Mutants of a minibinder against a Planctomycetota 2OG-Fe(II) oxygenase superfamily protein

The target is a 2OG-Fe(II) oxygenase superfamily protein from Planctomycetota, or possibly one domain of it.

Target sequence: MQTIELADGGVLFYEDLFLDASEADRYFEILRDRCQWEQKPGVFGYMQPRLISSYGDSGLSYRYSGRDYAALPWFPELVELKQKVESVLGTYNYCLLNRYRNGSDSMGWHADDEPEMGNTIGSLSLGATRKFRIRHNQSRETRTFLVGNGTLIIMTGSMQQYWQHEVPKTKQPVGERINLTFRQVIPLSGRR

Starting minibinder sequence: VTVEYSSMTDEKLILKATLDDGRYLAFIADLSREDDSIANADSYLYDGDSYEYFNGTLQILSDDGKDVAIRVYNDDDPDSVYDVTFTR

Here is the predicted structure of the unmutated complex.
């Protein structure tokens, strides 16, 4: 486990052998086949360049384009992965999965900083290796990590306030990647 | 360049324009994280048959409260630069 301290109080944990290859391959196949994947529309009806699926505790929602999408109920294999990530750092009640079908799928610069979310984000990668980049909002300092089969990144501290992250497109032929982003969503009753 | 839609708030810029070469540029930029008039933009370029997503960098070149000039760079192809002027 590598710990990286970043400007303005960002902290990133990196482990490229969090799951061994056989275990990571097993979860990849289960999630690929079992998750309810969908491609969401973006601005002006253009489709976003990835598939998503979301799971979480009862009553939680994912908000996109001004609409709430209720989290689907956990299933055992997803709970197993949640518990493995929690054993390292964090407590999570929600998981957004992103599926990158090939190198043309991507996720642009963003932060996971909605007011109803905790500061700790657990990111588990399965399948094909992609670049994961982080960038400081003001200085534009950029760092690049490889996120391959069984790689864990945990972002915490003030990371989401001062840094953004992305998964860029690639012209290289690559297979599919599934990323699990575990989050703590604070329920409405607790957010008065 | 002909702007077909623009919506600008303190938090977001949403824009669609027809470029001089006949292609369409469309994007949404998150202005809530703007630093020195620079913001990230989820961008699409449409040629009439298909569209391509790119992660864009939006730069506000000038803004007098009425007329706004911007530049969008494709992060993966810096020679791809799109300048647009619009009224708030």
């Amino acid at each position: 486990m590598q710990t990286i301290e970043l400007a303005d109080g960002g902290v990133l944990f990196y482990e490229d052998l969090f799951l061994d290859a056989s275990e990571a391959d097993r979860y990849f196949e289960i999630l690929r086949d079992r998750c309810q994947w969908e491609q969401k529309p973006g601005v002006f009806g253009y489709m976003q360049p990835r598939l998503i699926s979301s799971y979480g505790d009862s009553g939680l929602s994912y908000r996109y384009s001004g609409r709430d999408y209720a989290a689907l109920p956990w299933f055992p294999e997803l709970v197993e992965l949640k518990q493995k990530v929690e054993s390292v750092l964090g407590t999570y009640n929600y998981c957004l999965l992103n599926r990158y079908r090939n190198g043309s799928d991507s996720m642009g610069w963003h932060a996971d900083d909605e007011p109803e979310m905790g500061n700790t984000i657990g990111s588990l990668s399965l399948g094909a290796t992609r670049k994961f980049r982080i960038r400081h909002n003001q200085s534009r300092e950029t760092r690049t990590f490889l996120v391959g089969n069984g790689t864990l990144i945990i972002m915490t501290g003030s990371m989401q306030q001062y840094w953004q992250h992305e998964v860029p497109k690639t012209k290289q032929p690559v297979g599919e990647r599934i990323n699990l982003t575990f989050r703590q969503v604070i329920p409405l009753s607790g957010r008065r | 360049v002909t702007v077909e839609y623009s919506s600008m708030t303190d938090e977001k810029l949403i824009l669609k324009a027809t470029l001089d070469d006949g292609r369409y540029l469309a994007f949404i930029a998150d202005l809530s994280r703007e630093d020195d008039s620079i913001a990230n933009a989820d961008s699409y370029l449409y040629d009439g048959d298909s569209y391509e997503y790119f992660n864009g960098t939006l730069q506000i070149l000038s803004d007098d409260g009425k007329d706004v000039a911007i530049r969008v760079y494709n992060d993966d192809d810096p020679d791809s630069v799109y300048d647009v002027t619009f009224t708030r």

All structures and outcomes described here are model predictions, and none comes from an experiment.

The first mutant, Y46A, is predicted to bind far better than the starting design. Binder position 46 lies on strand 4, and both tyrosine and alanine there rest against the target's own Y46. A methyl group is enough to keep the contact, which suggests that the larger ring crowds this part of the interface. The mutation is carried forward.

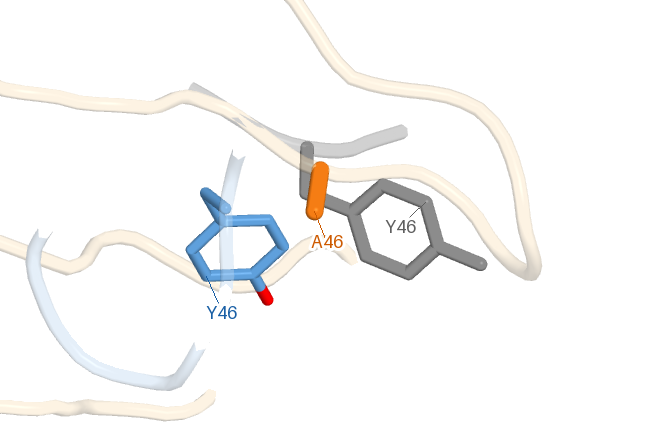
Binder mutation Y46A beside target Y46, with the old side chain in gray, the new one in orange and the target in blue. Each close-up shows one of several predicted models, with close polar atoms joined by dashes; the description keeps to bonds found in a majority of the models.

Adding E34R and D35V, neighbors in a binder loop, improves predicted binding. Position 34 gives up a salt bridge to target R140, while position 35, which has no stable contact in the best design so far, now lies against target N137 and Q138. The valine's packing may outweigh the lost charge pair, although neither mutation is tested alone. Both are kept alongside Y46A.

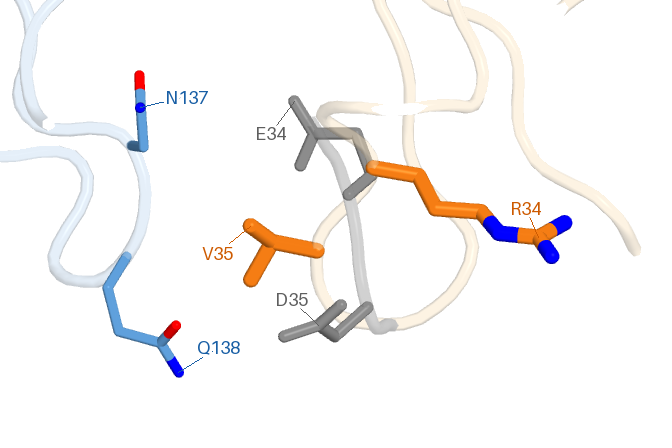
D35V and E34R near target N137 and Q138, with the old binder superimposed on the new pose.

R33S, in the same loop, leaves predicted binding essentially unchanged. The arginine pairs with target D113, whereas the serine only grazes target Q164. This salt bridge appears to contribute little, as is common for charge pairs on flexible loops. The mutation is not kept.

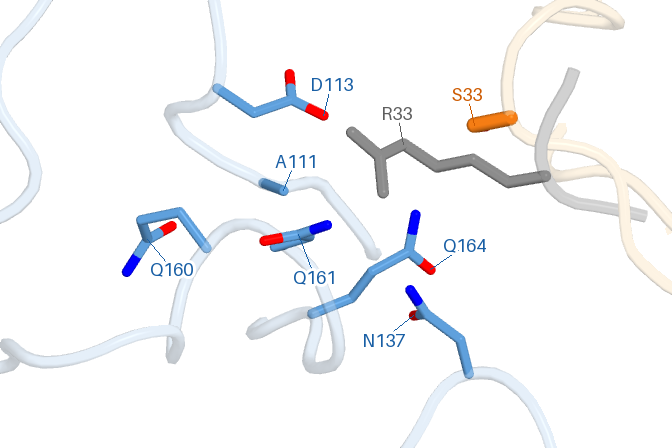
R33S with nearby target residues, including A111, D113 and Q164.

The double mutant I14R and N40W is expected to be a far weaker binder than the best design so far. On strand 2, isoleucine sits against target F44, which arginine hardly reaches. On strand 4, tryptophan retains the asparagine's contact with target W109 but not its hydrogen bonds to target R135 and Q164. Lost nonpolar packing, lost polar contacts or the added bulk could each contribute, and both mutations are discarded.

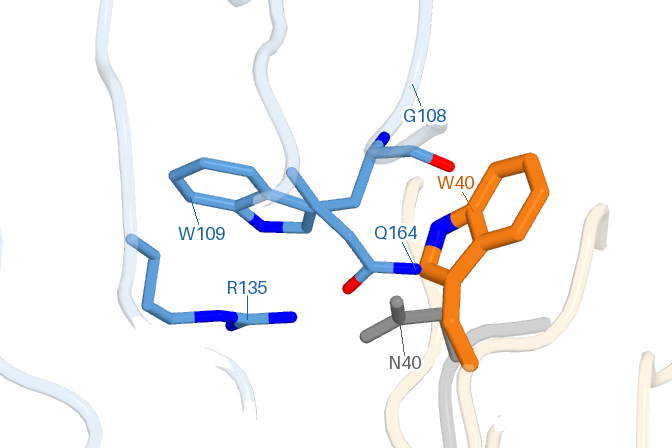
N40W among target G108, W109, R135 and Q164.

With I14E and N55S, predicted binding stays about the same. The glutamate contacts target V43 in place of F44. On strand 5, the shorter serine loses the asparagine's hydrogen bond to target E166 and only brushes target G108, W109 and E166. Neither original side chain seems essential, which hints that the previous result involves more than the loss of binder I14. This pair is not carried forward.

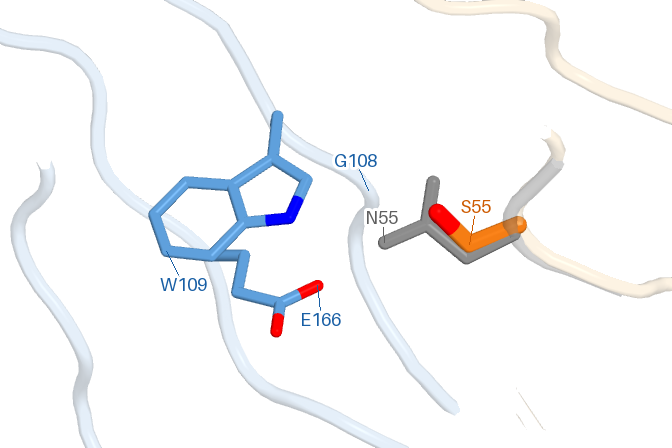
N55S next to target G108, W109 and E166.

K16I, on strand 2, is computed to be strongly unfavorable. Isoleucine contacts target F44 as lysine does, but the surrounding interface shifts. Binder Y5 loses target F44, binder A26 loses target Y46, and binder Y44 trades target V43 for F44. A flexible lysine can lay its methylene groups along an aromatic ring, and the stiffer, beta-branched isoleucine probably disturbs that fit. The lysine stays.

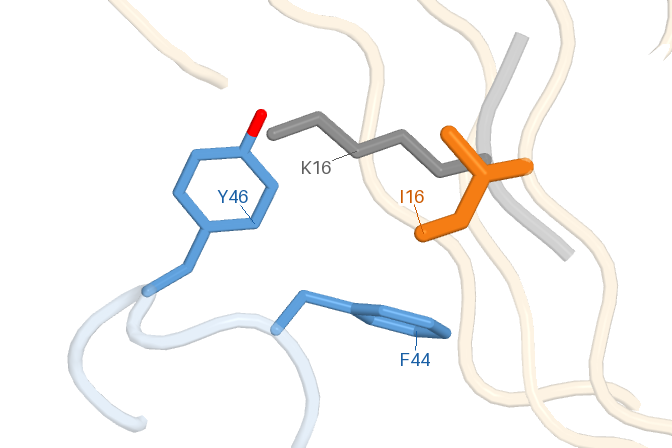
K16I beside target F44 and Y46.

The conservative loop mutation R33K is computed to be neutral. Lysine preserves the positive charge and the salt bridge to target D113. Since serine performs similarly without that bridge, position 33 appears tolerant, and the best design so far retains its arginine.

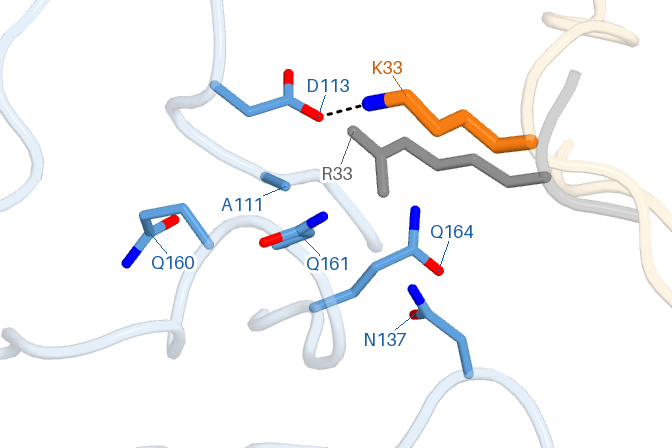
R33K with target D113 and surrounding residues, including A111, N137 and Q164.

Combining Y5W and Y44M greatly reduces predicted binding. On strand 1, tryptophan still meets target F44. On strand 4, binder Y44 lies against target V43, Y46 and M47 and hydrogen bonds to the M47 backbone, whereas methionine keeps only the contact with target Y46. Binder A26 also loses target Y46, and binder D76 loses a salt bridge to target K169 that arose with E34R and D35V. New contacts from binder Y53 to target Y46, M47 and Q48 do not make up the difference. Removal of the ring and hydroxyl at position 44 is a plausible cause, though the larger tryptophan may share responsibility. Neither mutation is kept.

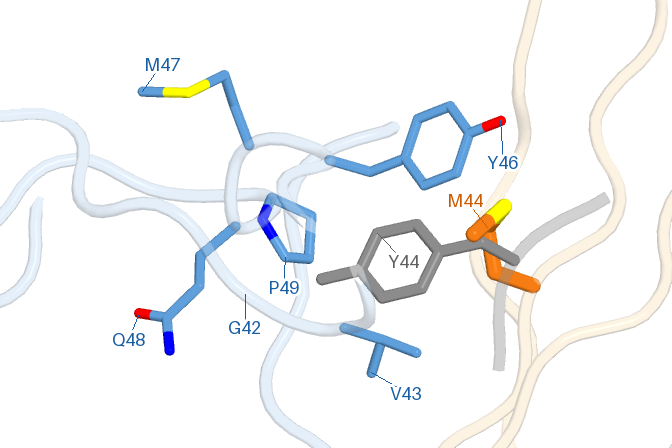
Y44M against the target segment that includes V43, Y46 and M47.

The mutant carrying I38T and Y44D, both on strand 4, is predicted to bind far worse. Binder I38 originally makes only a glancing contact with target R140, in contrast to the extensive contacts of binder Y44. The mutant cannot be placed reliably on the target, so its contacts are unknown. A short, charged aspartate would be expected to suit the largely nonpolar surface of target V43, Y46 and M47 poorly. The pair is dropped.

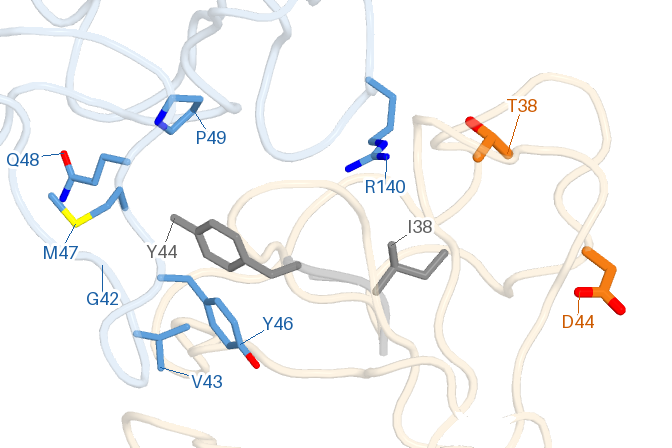
Y44D and I38T, superimposed on the earlier design's pose, with target residues including V43, Y46, M47 and R140.

I28L, on strand 3, makes no appreciable difference to predicted binding. Leucine and isoleucine are nonpolar and of similar size, and each rests on target V43. The best design so far stays as it is.

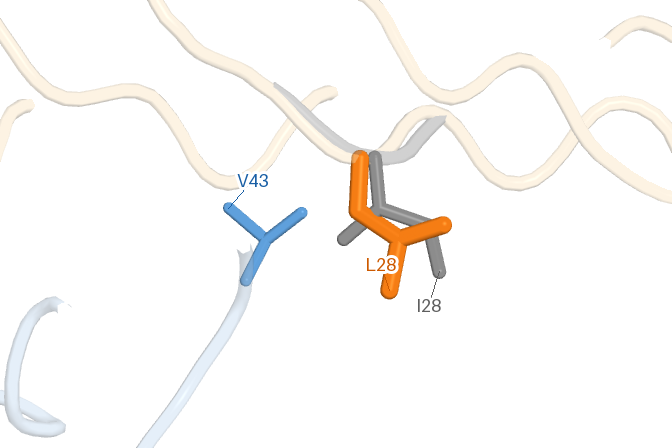
I28L beside target V43.

Y44G together with D76M is computed to be highly unfavorable. Glycine makes no lasting contact with the target, and binder Y51 also loses its hydrogen bond to the backbone of target M47. At loop position 76, methionine touches target K169 but cannot form the aspartate's salt bridge. Glycine probably leaves a gap in the interface and may loosen the strand, though its effect is not separated from that of the lost charge. Both mutations are set aside.

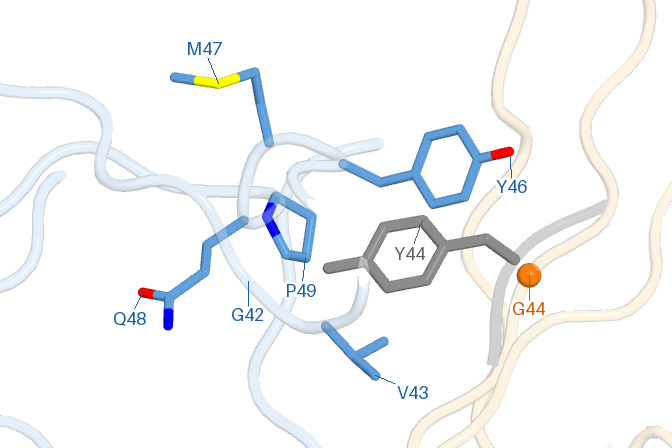
Y44G facing target G42, V43 and Y46 through P49.

Predicted binding is sharply reduced when R33L is paired with Y44M. The model finds no dependable arrangement for this complex, so new contacts cannot explain the result. Leucine cannot form the salt bridge to target D113, and methionine lacks the tyrosine's ring and hydroxyl. Because serine and lysine are tolerated at position 33, Y44M is the likelier cause. Neither is carried forward.

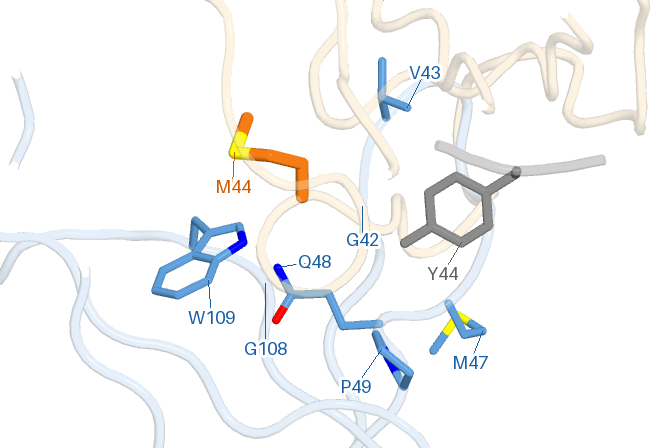
Y44M, superimposed on the earlier design's pose, with target residues including V43, M47, P49 and W109.

I28E is expected to bind about as well as the best design so far. Glutamate maintains the strand 3 contact with target V43, perhaps through its methylene groups while the carboxylate remains in water. Taken with I28L, this suggests that the position does not require a strictly nonpolar residue. Isoleucine is retained.

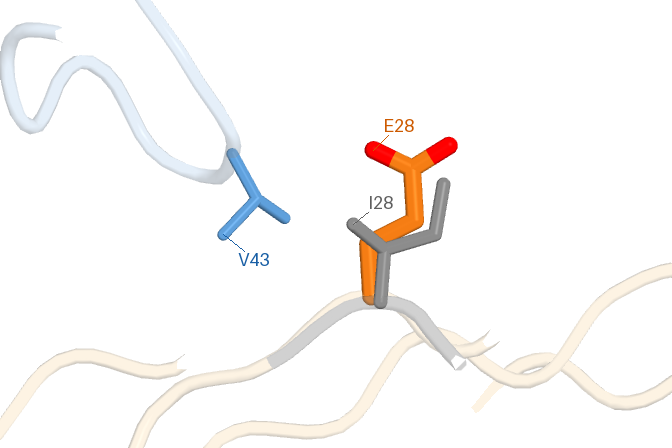
I28E beside target V43.

The N40S and D75T mutant is predicted to bind worse. Binder N40 lies against target W109 and hydrogen bonds to target R135 and Q164, while serine only skims all three. At loop position 75, threonine loses the aspartate's marginal contact with target W109, and the adjacent salt bridge from binder D76 to target K169 also disappears. The combined loss of polar contacts may account for the decline, and the pair is not kept.

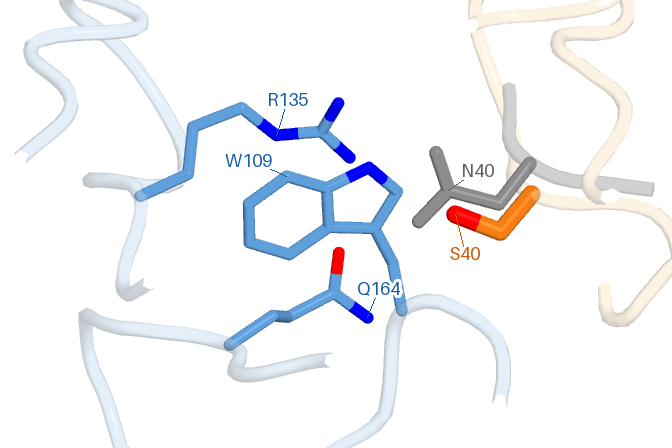
N40S near target W109, R135 and Q164.

Y24V with T57D is computed to be favorable. On strand 3, valine is only marginally in contact with target Y46, as is the tyrosine it replaces. On strand 5, threonine has no consistent partner, whereas aspartate forms a salt bridge with target R140. That charge pair is the most visible gain, but the mutations are not tested separately. The contacts explain the result only in part, since binder N40 loses its hold on target W109, R135 and Q164, and binder D75 comes close to the like charge of target E166. Both mutations are kept.

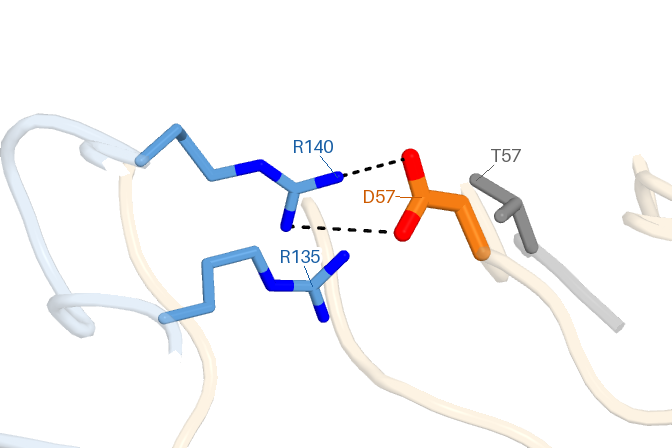
T57D with target R135 and R140.

The best design overall carries Y24V, E34R, D35V, Y46A and T57D. It is predicted to bind far better than the starting design, and its interface is modelled with confidence.

Final sequence: VTVEYSSMTDEKLILKATLDDGRVLAFIADLSRRVDSIANADSYLADGDSYEYFNGDLQILSDDGKDVAIRVYNDDDPDSVYDVTFTR

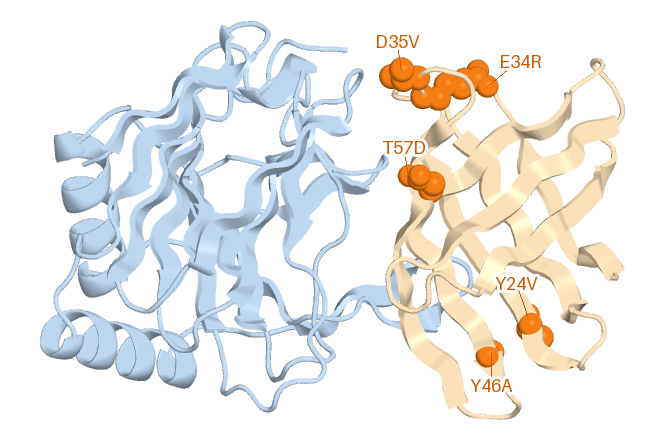
The final complex, with the target in pale blue, the binder in pale orange and the side chains that differ from the start as orange spheres.

The predictions favor a binder whose strands fit closely around target V43, F44, Y46 and M47. Tyrosine at binder position 44 appears central, supplying both aromatic packing and a hydrogen bond to the target backbone. Every mutant with methionine, aspartate or glycine there is predicted to bind far worse, although each carries a second mutation. Binder Y5, I14, K16 and A26 surround target F44, while binder Y51 and Y53 extend the contact to target Y46, M47 and P49. Shape seems to matter more here than added hydrophobicity, as position 46 favors a small alanine over tyrosine and position 16 favors a flexible lysine over isoleucine.

Around this core, the favored design places V35 against target Q138, an acidic D57 opposite target R140, and acidic E52 and D76 opposite target K169. Asparagine is the safer choice at binder position 40, since both double mutants that replace it fare worse, even though its contacts are absent from the final model. Binder positions 28 and 33 accept the single mutations tried, and I14E with N55S is tolerated, all without predicted gain. The changes to avoid are chiefly a bulky ring at binder position 46, a beta-branched residue such as isoleucine at 16, and loss of the tyrosine at 44.